# Antibody variants against a DUF1871 domain-containing protein

The antibody Fv covered a mostly helical surface of its target, a DUF1871 domain-containing protein from Bacteroidota. On this patch, a tryptophan and two glutamates lay near the end of a helix, which ran on into a glycine-containing loop. All structures and binding outcomes described here were computed, and none was measured in an experiment.

Target sequence: MTFSEKKIYDAIDLILWEDWDPIGINDNENIRDEYQGYTPLIFRLKMQGADEVKISKYLFELAWENMGMTSDMEHCRFVAHKIFEI

Starting antibody: VH: QVQLVQSGAEVKKPGSSVKVSCKASGGTPTSNNSHWVRQAPGQGLEYLGYINIVYGTTNYNEKFKGRVTITADKSTSTAYMELSSLRSEDTAVYYCARGAFPELEGTEDYWGQGTMVTVSS VL: DVVMTQSPLSLPVTLGQPASISCRSSQSIDDDDGTNQLYWFQQRPGQSPRRLIYKISNRDSGVPDRFSGSGSGTDFTLKISRVEAEDVGVYYCMQRDGMKITFGQGTKLEIK

Modelled complex:
């Protein structure tokens, strides 16, 4: 992983914690790692050139299928836009 | 091979409760959501709600207005659906399902064999 | 909530002939967002349901290619190009709107 790729990876990791947070737990630093299993998946989408629509749908599906939660699609698009702009 | 195995048939009196179990065996389904659907005799499918087995998050069909409770035991990969204040119209086959409603391809659907619940006086 | 209305409710078909099942939603299904999804399920006599079609037109693995789904907006169709004896059962359309799941009332397919 190059230095530039690591910066993108770390930015995605923070966005998932700060902005995505489908469970609503980002005020509890003791469980900071809760979403870190998803970071490699979103990073791979970013590096493959996925557009905002694809990233937003993937975020929605991950929350639904893995956590039984959903943000509305507007929130998912907001998060995906931040990831896309990195 | 992943299988969902449900508890056996039950006969209940009106006003009582029933608790149906659903255990995943032979592997771990991709989806952590255990969905519950029922089917009255000769009728269509009716959605009850789900639980996420890992996080314990739930969502229930409003029709059941606090009569349904879905719980899980993560250590045994088992979900439970409890329906209280039973009425004769609750007579149905109750199914659990996992992976049945994906947005992305590649998720396989698994259904339990069904549990007949008969409510009669 | 979305109401899913199927027609016909009973569908007698001659073996080898085509069958067509209609499903109409009370609200437009918009799959651009990925939150509104239309599915088709099959339930053979005495069996649990089985998914056939996801996202309007995508066949699940192991579903024969004689099954096809189509439609847009509020009108959707499941077609069987040549009905076989194993196709007897009840067919349900279903919409997912976020976490809300609504089935149609079902169409019973029978052999004449």
């Amino acid at each position: 992983m190059t230095f530039s790729e690591k910066k993108i990876y770390d930015a995605i990791d923070l966005i998932l914690w700060e902005d995505w947070d489908p469970i609503g737990i980002n005020d509890n630093e003791n469980i900071r790692d809760e979403y870190q299993g998803y970071t490699p998946l979103i990073f791979r989408l970013k590096m493959q050139g996925a557009d905002e629509v694809k990233i937003s749908k993937y975020l929605f599906e991950l929350a639904w299928e893995n956590m039984g939660m959903t943000s509305d699609m507007e929130h998912c698009r907001f998060v995906a836009h931040k990831i896309f702009e990195i | 091979q992943v299988q969902l195995v449900q508890s056996g048939a039950e006969v209940k009196k009106p006003g009582s409760s029933v608790k149906v179990s659903c255990k995943a065996s032979g592997g771990t389904p991709t989806s952590n959501n255990s969905h519950w659907v029922r089917q009255a005799p000769g009728q269509g499918l009716e959605y009850l709600g789900y639980i996420n087995i890992v996080y314990g998050t739930t969502n229930y069909n409003e029709k059941f207005k606090g009569r349904v409770t879905i719980t899980a035991d993560k250590s045994t990969s088992t979900a439970y659906m409890e329906l209280s204040s039973l009425r004769s119209e609750d007579t149905a086959v109750y199914y659990c399902a996992r992976g049945a409603f994906p947005e992305l391809e590649g998720t396989e659907d698994y259904w339990g064999q069904g549990t007949m619940v008969t409510v009669s006086s | 909530d979305v109401v899913m209305t199927q027609s016909p409710l009973s569908l007698p078909v001659t073996l080898g002939q085509p069958a067509s099942i209609s499903c109409r939603s009370s609200q437009s299904i918009d799959d651009d967002d990925g939150t509104n999804q239309l599915y088709w399920f099959q339930q053979r006599p005495g069996q649990s349901p089985r998914r056939l079609i996801y996202k309007i037109s995508n066949r699940d693995s192991g579903v024969p290619d004689r099954f096809s789904g189509s439609g847009s907006g509020t009108d959707f169709t499941l077609k069987i190009s040549r009905v076989e004896a194993e196709d007897v059962g009840v067919y349900y359309c279903m919409q997912r709107d976020g976490m809300k799941i609504t089935f149609g009332q079902g169409t019973k397919l029978e052999i004449k």

Residues are numbered sequentially along each chain, not by an antibody scheme. At the start, CDR-H1 and CDR-H2 hydrogen-bonded to the target backbone from Trp64 to Gly68, and CDR-H3 lay against target Tyr58 and Glu61. CDR-L3 met target Glu61, Trp64 and Thr70, while CDR-L1 reached target Lys57, Phe60 and Met73. Each mutant was made from the incumbent, the best design up to that point, and compared with it.

Mutant 1. Light-chain R96H, in CDR-L3, made predicted binding weaker. The arginine had formed a salt bridge with target Glu61 and rested against target Trp64. Histidine is shorter and mostly uncharged, so it probably could not replace that pairing, although the mutant's placement was too uncertain to confirm this. The starting design remained the incumbent.

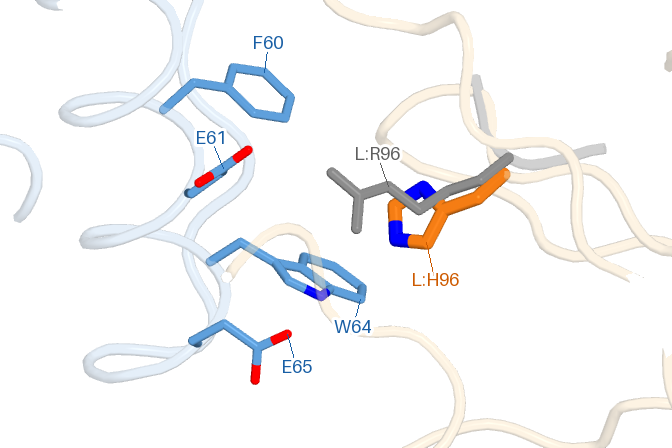
Light-chain R96H is shown with the old side chain in gray, the new one in orange, and target Phe60, Glu61, Trp64 and Glu65 in blue. Dashes in these pictures mark polar contacts in a single prediction; the discussion ignores those that don't recur across predictions.

Mutant 2. Light-chain M99D, also in CDR-L3, came out ahead in the prediction. Aspartate lay against target Trp64 and Thr70 just as methionine had, while light-chain Asp32 lost a backbone hydrogen bond to target Lys57. A short polar side chain may suit this spot, but the contacts did not explain the gain. The swap was carried forward.

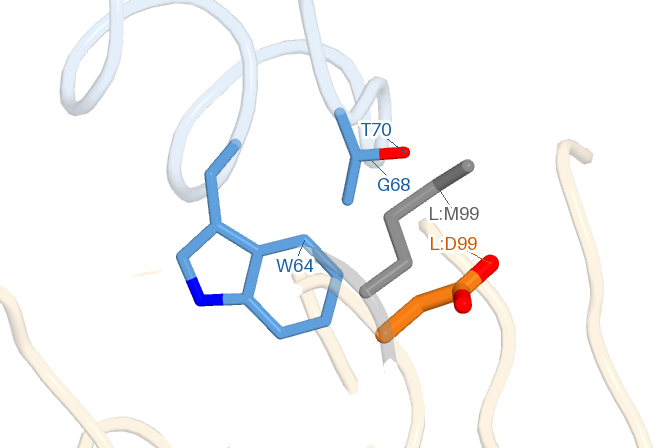
Light-chain M99D is shown beside target Trp64, Gly68 and Thr70.

Mutant 3. With light-chain Q37L, in CDR-L1, predicted binding was about the same. Neither glutamine nor leucine touched the target consistently, which may be why the change in polarity mattered little. Nearby, light-chain Thr35 lost its contact with target Phe60 at no evident cost. Glutamine was retained.

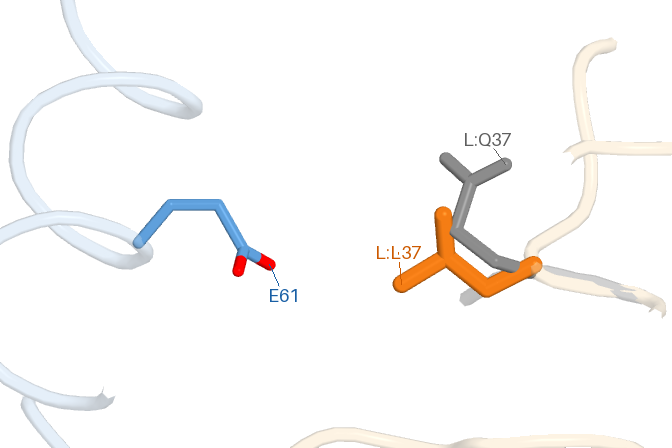
Light-chain Q37L appears with target Glu61, the old binder superimposed on the new pose.

Mutant 4. Heavy-chain E103A, in CDR-H3, was superior by the score. The glutamate had touched target Glu61 and made a backbone hydrogen bond to it, but this brought two negative charges close together. Alanine kept the contact with target Glu61, added one with Trp64, and made its backbone hydrogen bond to target Glu65 instead. Relief of charge repulsion was the likely benefit, and this mutant became the incumbent.

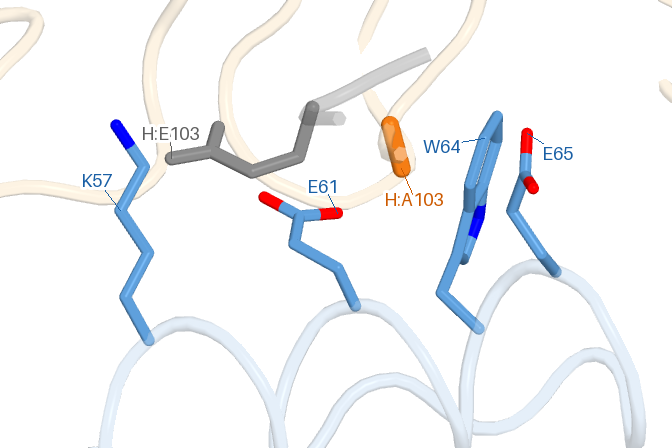
Heavy-chain E103A is shown among target Lys57, Glu61, Trp64 and Glu65.

Mutant 5. Heavy-chain N52L, in CDR-H2, fell far behind in the prediction. The asparagine had hydrogen-bonded to the backbone of target Asn66 while fitting against target Met67 and Gly68. The mutant could not be placed reliably. Leucine is of similar size but lacks the amide, so it presumably left a target backbone group without a partner. The swap was dropped.

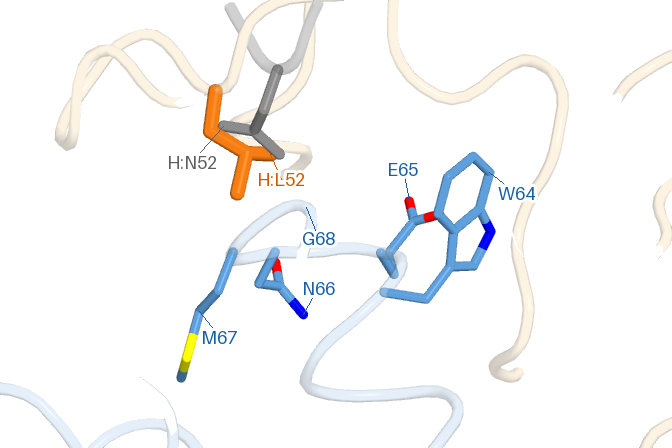
Heavy-chain N52L is drawn with the target stretch from Trp64 to Gly68.

Mutant 6. Predicted binding was weaker with heavy-chain A103D. Aspartate gave up alanine's contact with target Trp64 and its backbone hydrogen bond to target Glu65. It reverted to the glutamate's pattern, touching target Glu61 and bonding to it through the backbone, with like charges close together. Both acids had now trailed alanine, which supported repulsion as the cause. Alanine stayed.

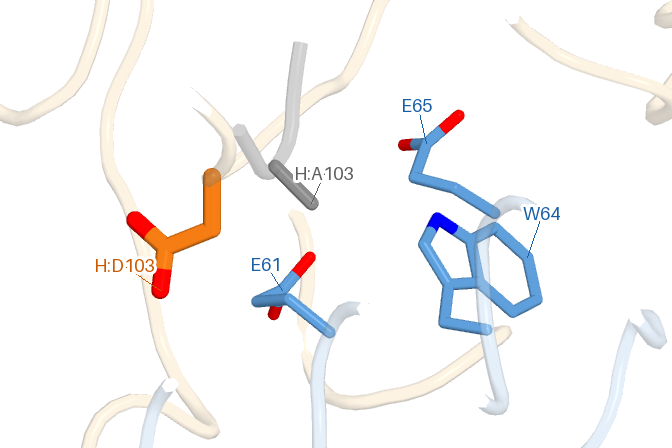
Heavy-chain A103D appears with target Glu61, Trp64 and Glu65.

Mutant 7. Heavy-chain P102G, in CDR-H3, made predicted binding stronger. Proline had only grazed target Glu65, and glycine merely brushed target Glu61, Trp64 and Glu65. The clearer change was next door, where heavy-chain Phe101 came to rest against target Trp64. Removing the rigid proline ring may have let the loop settle around the tryptophan. The swap joined the incumbent.

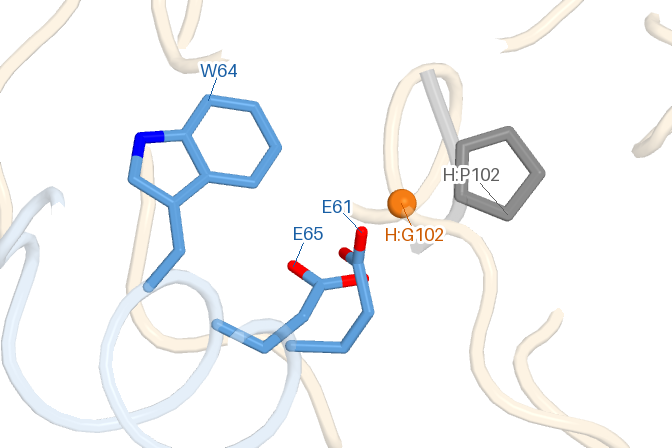
Heavy-chain P102G is shown near target Glu61, Trp64 and Glu65.

Mutant 8. Heavy-chain N33F, in CDR-H1, was far inferior by the score. The asparagine had hydrogen-bonded to the backbone of target Trp64, whereas the mutant yielded no trustworthy arrangement of the complex. A phenyl ring cannot make that bond and may also have been too bulky so near the target backbone. The incumbent stood.

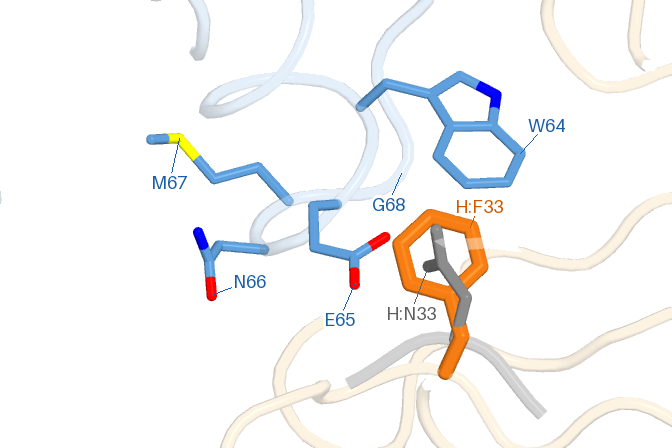
Heavy-chain N33F is drawn beside target residues Trp64 through Gly68.

Mutant 9. Heavy-chain L104I, in CDR-H3, came out about level in the prediction. Leucine in the incumbent lay against target Tyr58, Glu61, Leu62 and Glu65, and isoleucine met the same residues. This face of the helix seemed to accept either branching pattern in a hydrophobic side chain of that size. Leucine was kept.

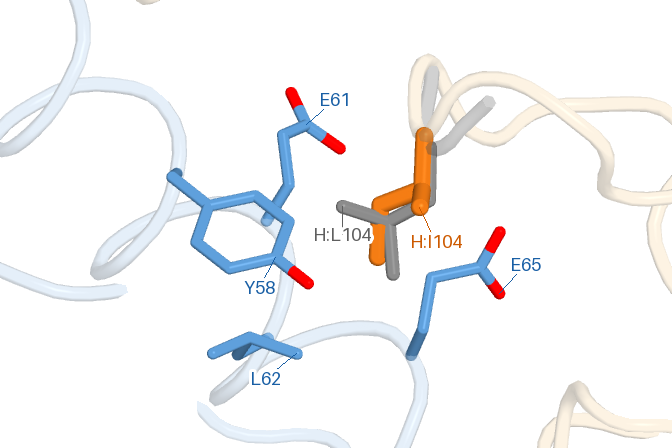
Heavy-chain L104I is shown with target Tyr58, Glu61, Leu62 and Glu65.

Mutant 10. With heavy-chain N33Y, predicted binding was far weaker. The mutant's position was too uncertain to assign contacts. Tyrosine can form hydrogen bonds, but its hydroxyl sits at the far end of a large ring, probably in the wrong place to reproduce asparagine's bond to the backbone of target Trp64. Asparagine remained.

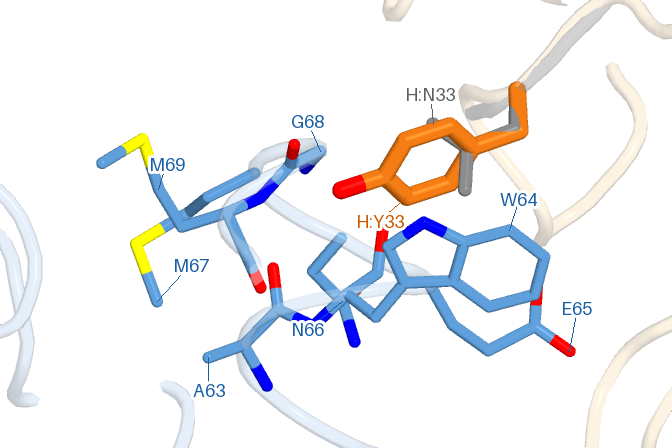
Heavy-chain N33Y is laid onto the earlier design's pose, with target residues Ala63 through Met69.

Mutant 11. Light-chain D31S, in CDR-L1, was roughly equal to the incumbent by the score. The aspartate by then made only glancing contact with target Lys57. Serine formed a backbone hydrogen bond to that lysine, as did light-chain Gly34. These peripheral bonds apparently brought little net benefit, and the swap was not carried forward.

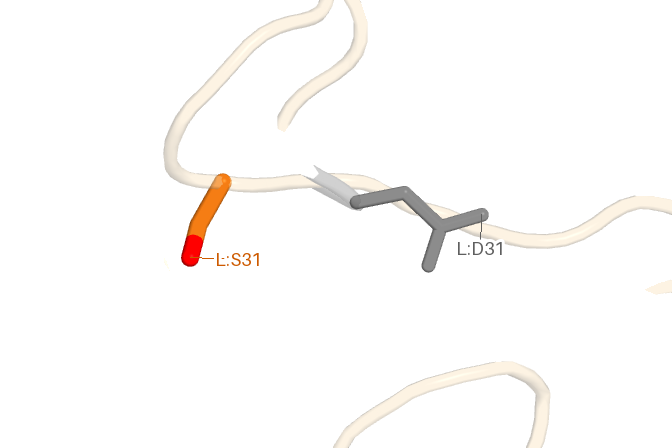
Light-chain D31S is shown with the old binder laid onto the new pose and no target residue near enough to draw.

Mutant 12. Heavy-chain G102I came out far behind in the prediction. Isoleucine pressed against target Glu61, Trp64 and Glu65, which glycine had only brushed, and light-chain Asp33 gained a backbone hydrogen bond to target Arg77. However, heavy-chain Ala103 lost its contact with target Glu61, and heavy-chain Leu104 lost its contact with target Glu65. The branched side chain probably displaced its neighbors in the loop. Glycine was retained.

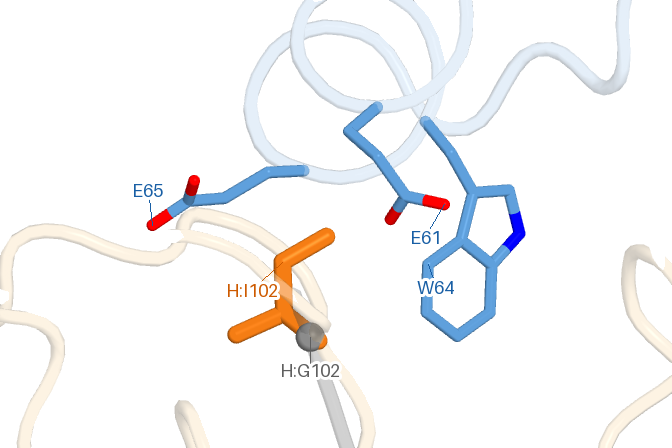
Heavy-chain G102I appears beside target Glu61, Trp64 and Glu65.

Mutant 13. Heavy-chain N33V left predicted binding far weaker. No dependable placement emerged, and valine has no side-chain group that could take over asparagine's hydrogen bond to the backbone of target Trp64. Because valine is small, bulk alone seemed unlikely to explain the losses at this position. The incumbent was unchanged.

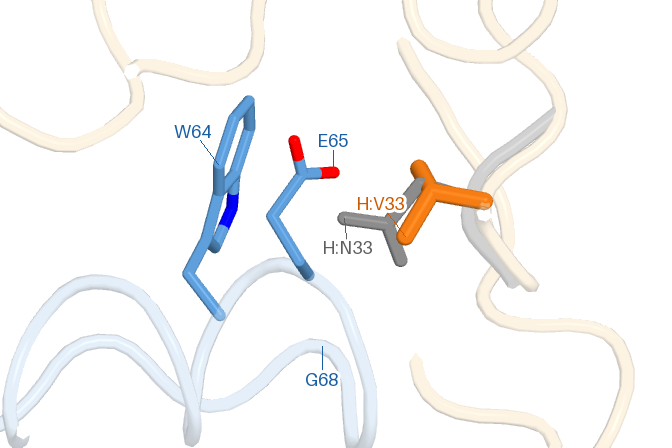
Heavy-chain N33V is superimposed on the earlier design's pose, with target Trp64, Glu65 and Gly68.

Mutant 14. Light-chain D99N made little difference to predicted binding. Asparagine exchanged aspartate's packing against target Trp64 and Thr70 for a hydrogen bond to that threonine. The tie suggested that negative charge was not essential here, and that the advantage over methionine lay in being short or polar. Aspartate stayed.

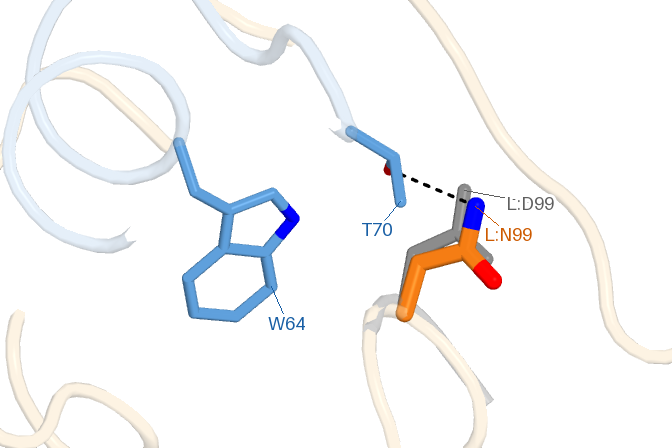
Light-chain D99N is drawn with target Trp64 and Thr70.

Mutant 15. Heavy-chain N33L proved far inferior by the score. Its contacts could not be read with confidence. Leucine approximates asparagine's shape without its polarity, so the result pointed again to the hydrogen bond with the backbone of target Trp64. Loss of that bond would account for the aromatic and aliphatic replacements alike. The swap was discarded.

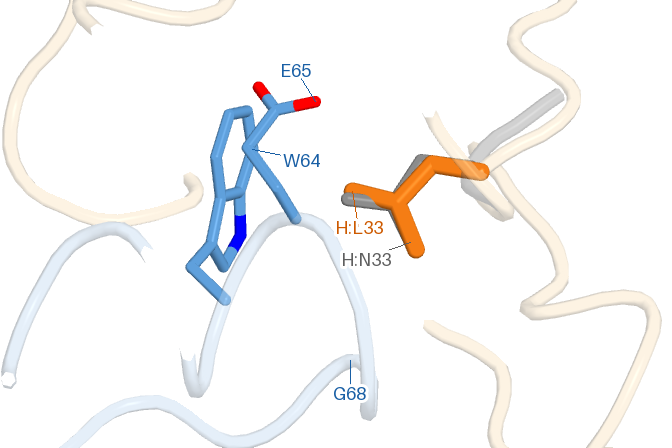
Heavy-chain N33L is shown near target Trp64, Glu65 and Gly68.

Mutant 16. Heavy-chain G99P, at the base of CDR-H3, made predicted binding far weaker. Glycine had made no consistent target contact. Proline just grazed target Glu65, and heavy-chain Tyr55 gained a contact with target Asn66, neither of which explained the loss. Proline may have restricted a backbone shape that the loop needed. Glycine was kept.

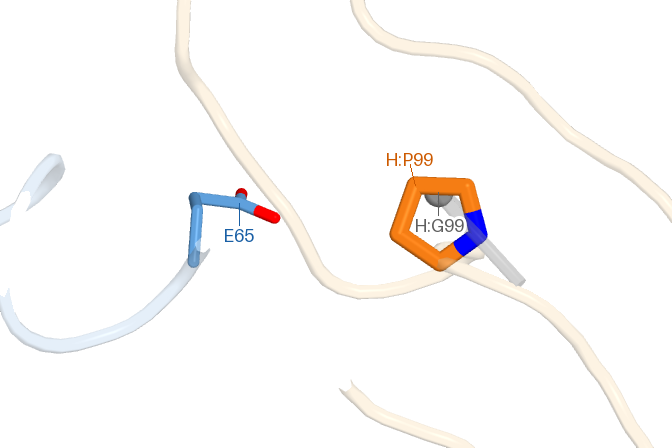
Heavy-chain G99P appears with target Glu65.

Mutant 17. Heavy-chain Y50M, in CDR-H2, came out behind in the prediction. Tyrosine had lain against target Trp64 and Gly68, hydrogen-bonding to the former and to the backbone of the latter. Methionine kept only the packing against the tryptophan. Heavy-chain Thr57 and Phe101 also lost their packing against target Gly68 and Trp64, respectively, although light-chain Asp33 gained a backbone hydrogen bond to target Arg77. The ring and hydroxyl probably helped organize this region, and tyrosine remained.

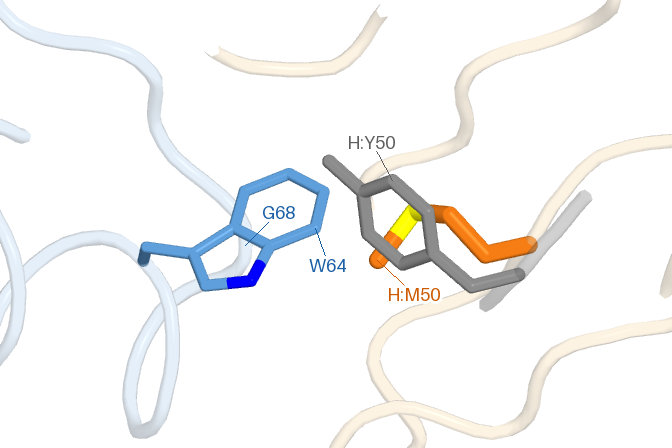
Heavy-chain Y50M is shown beside target Trp64 and Gly68.

The best design overall was mutant 7, which carried heavy-chain P102G + E103A and light-chain M99D. Its predicted binding was far stronger than that of the starting design, and its interface was modelled with confidence.

Final antibody: VH: QVQLVQSGAEVKKPGSSVKVSCKASGGTPTSNNSHWVRQAPGQGLEYLGYINIVYGTTNYNEKFKGRVTITADKSTSTAYMELSSLRSEDTAVYYCARGAFGALEGTEDYWGQGTMVTVSS VL: DVVMTQSPLSLPVTLGQPASISCRSSQSIDDDDGTNQLYWFQQRPGQSPRRLIYKISNRDSGVPDRFSGSGSGTDFTLKISRVEAEDVGVYYCMQRDGDKITFGQGTKLEIK

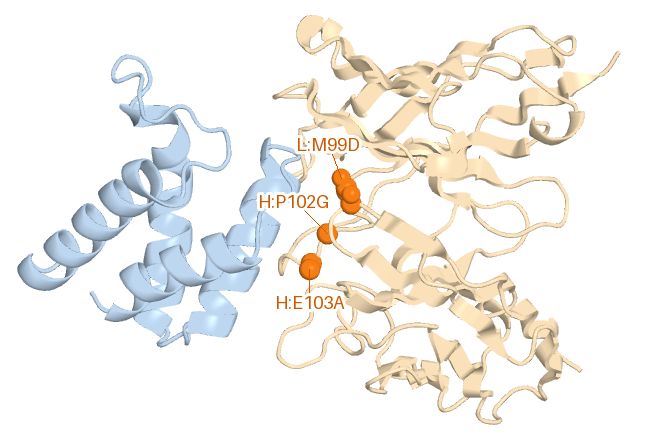
The whole final complex is shown with the target in pale blue, the binder in pale orange, and the side chains that differ from the start as orange spheres.

The predictions favored a binder that surrounded target Trp64 and hydrogen-bonded to the backbone from there to target Gly68. That called for small amides at heavy-chain Asn33 and Asn52, and a hydroxyl-bearing ring at heavy-chain Tyr50. Near target Glu61, they preferred a long positive side chain at light-chain Arg96 and a small neutral one at heavy-chain Ala103. CDR-H3 fared best with heavy-chain Gly99 and Gly102, in a loop that set Phe101 against the target tryptophan. Leucine or isoleucine served at heavy-chain position 104, and aspartate or asparagine at light-chain position 99, while the CDR-L1 swaps mattered little.

The predictions disfavored hydrophobic or aromatic replacements for the backbone-binding asparagines, an acid at heavy-chain position 103, and rigid or bulky residues in place of those CDR-H3 glycines. Added contacts alone did not ensure stronger predicted binding, particularly when neighboring residues lost theirs.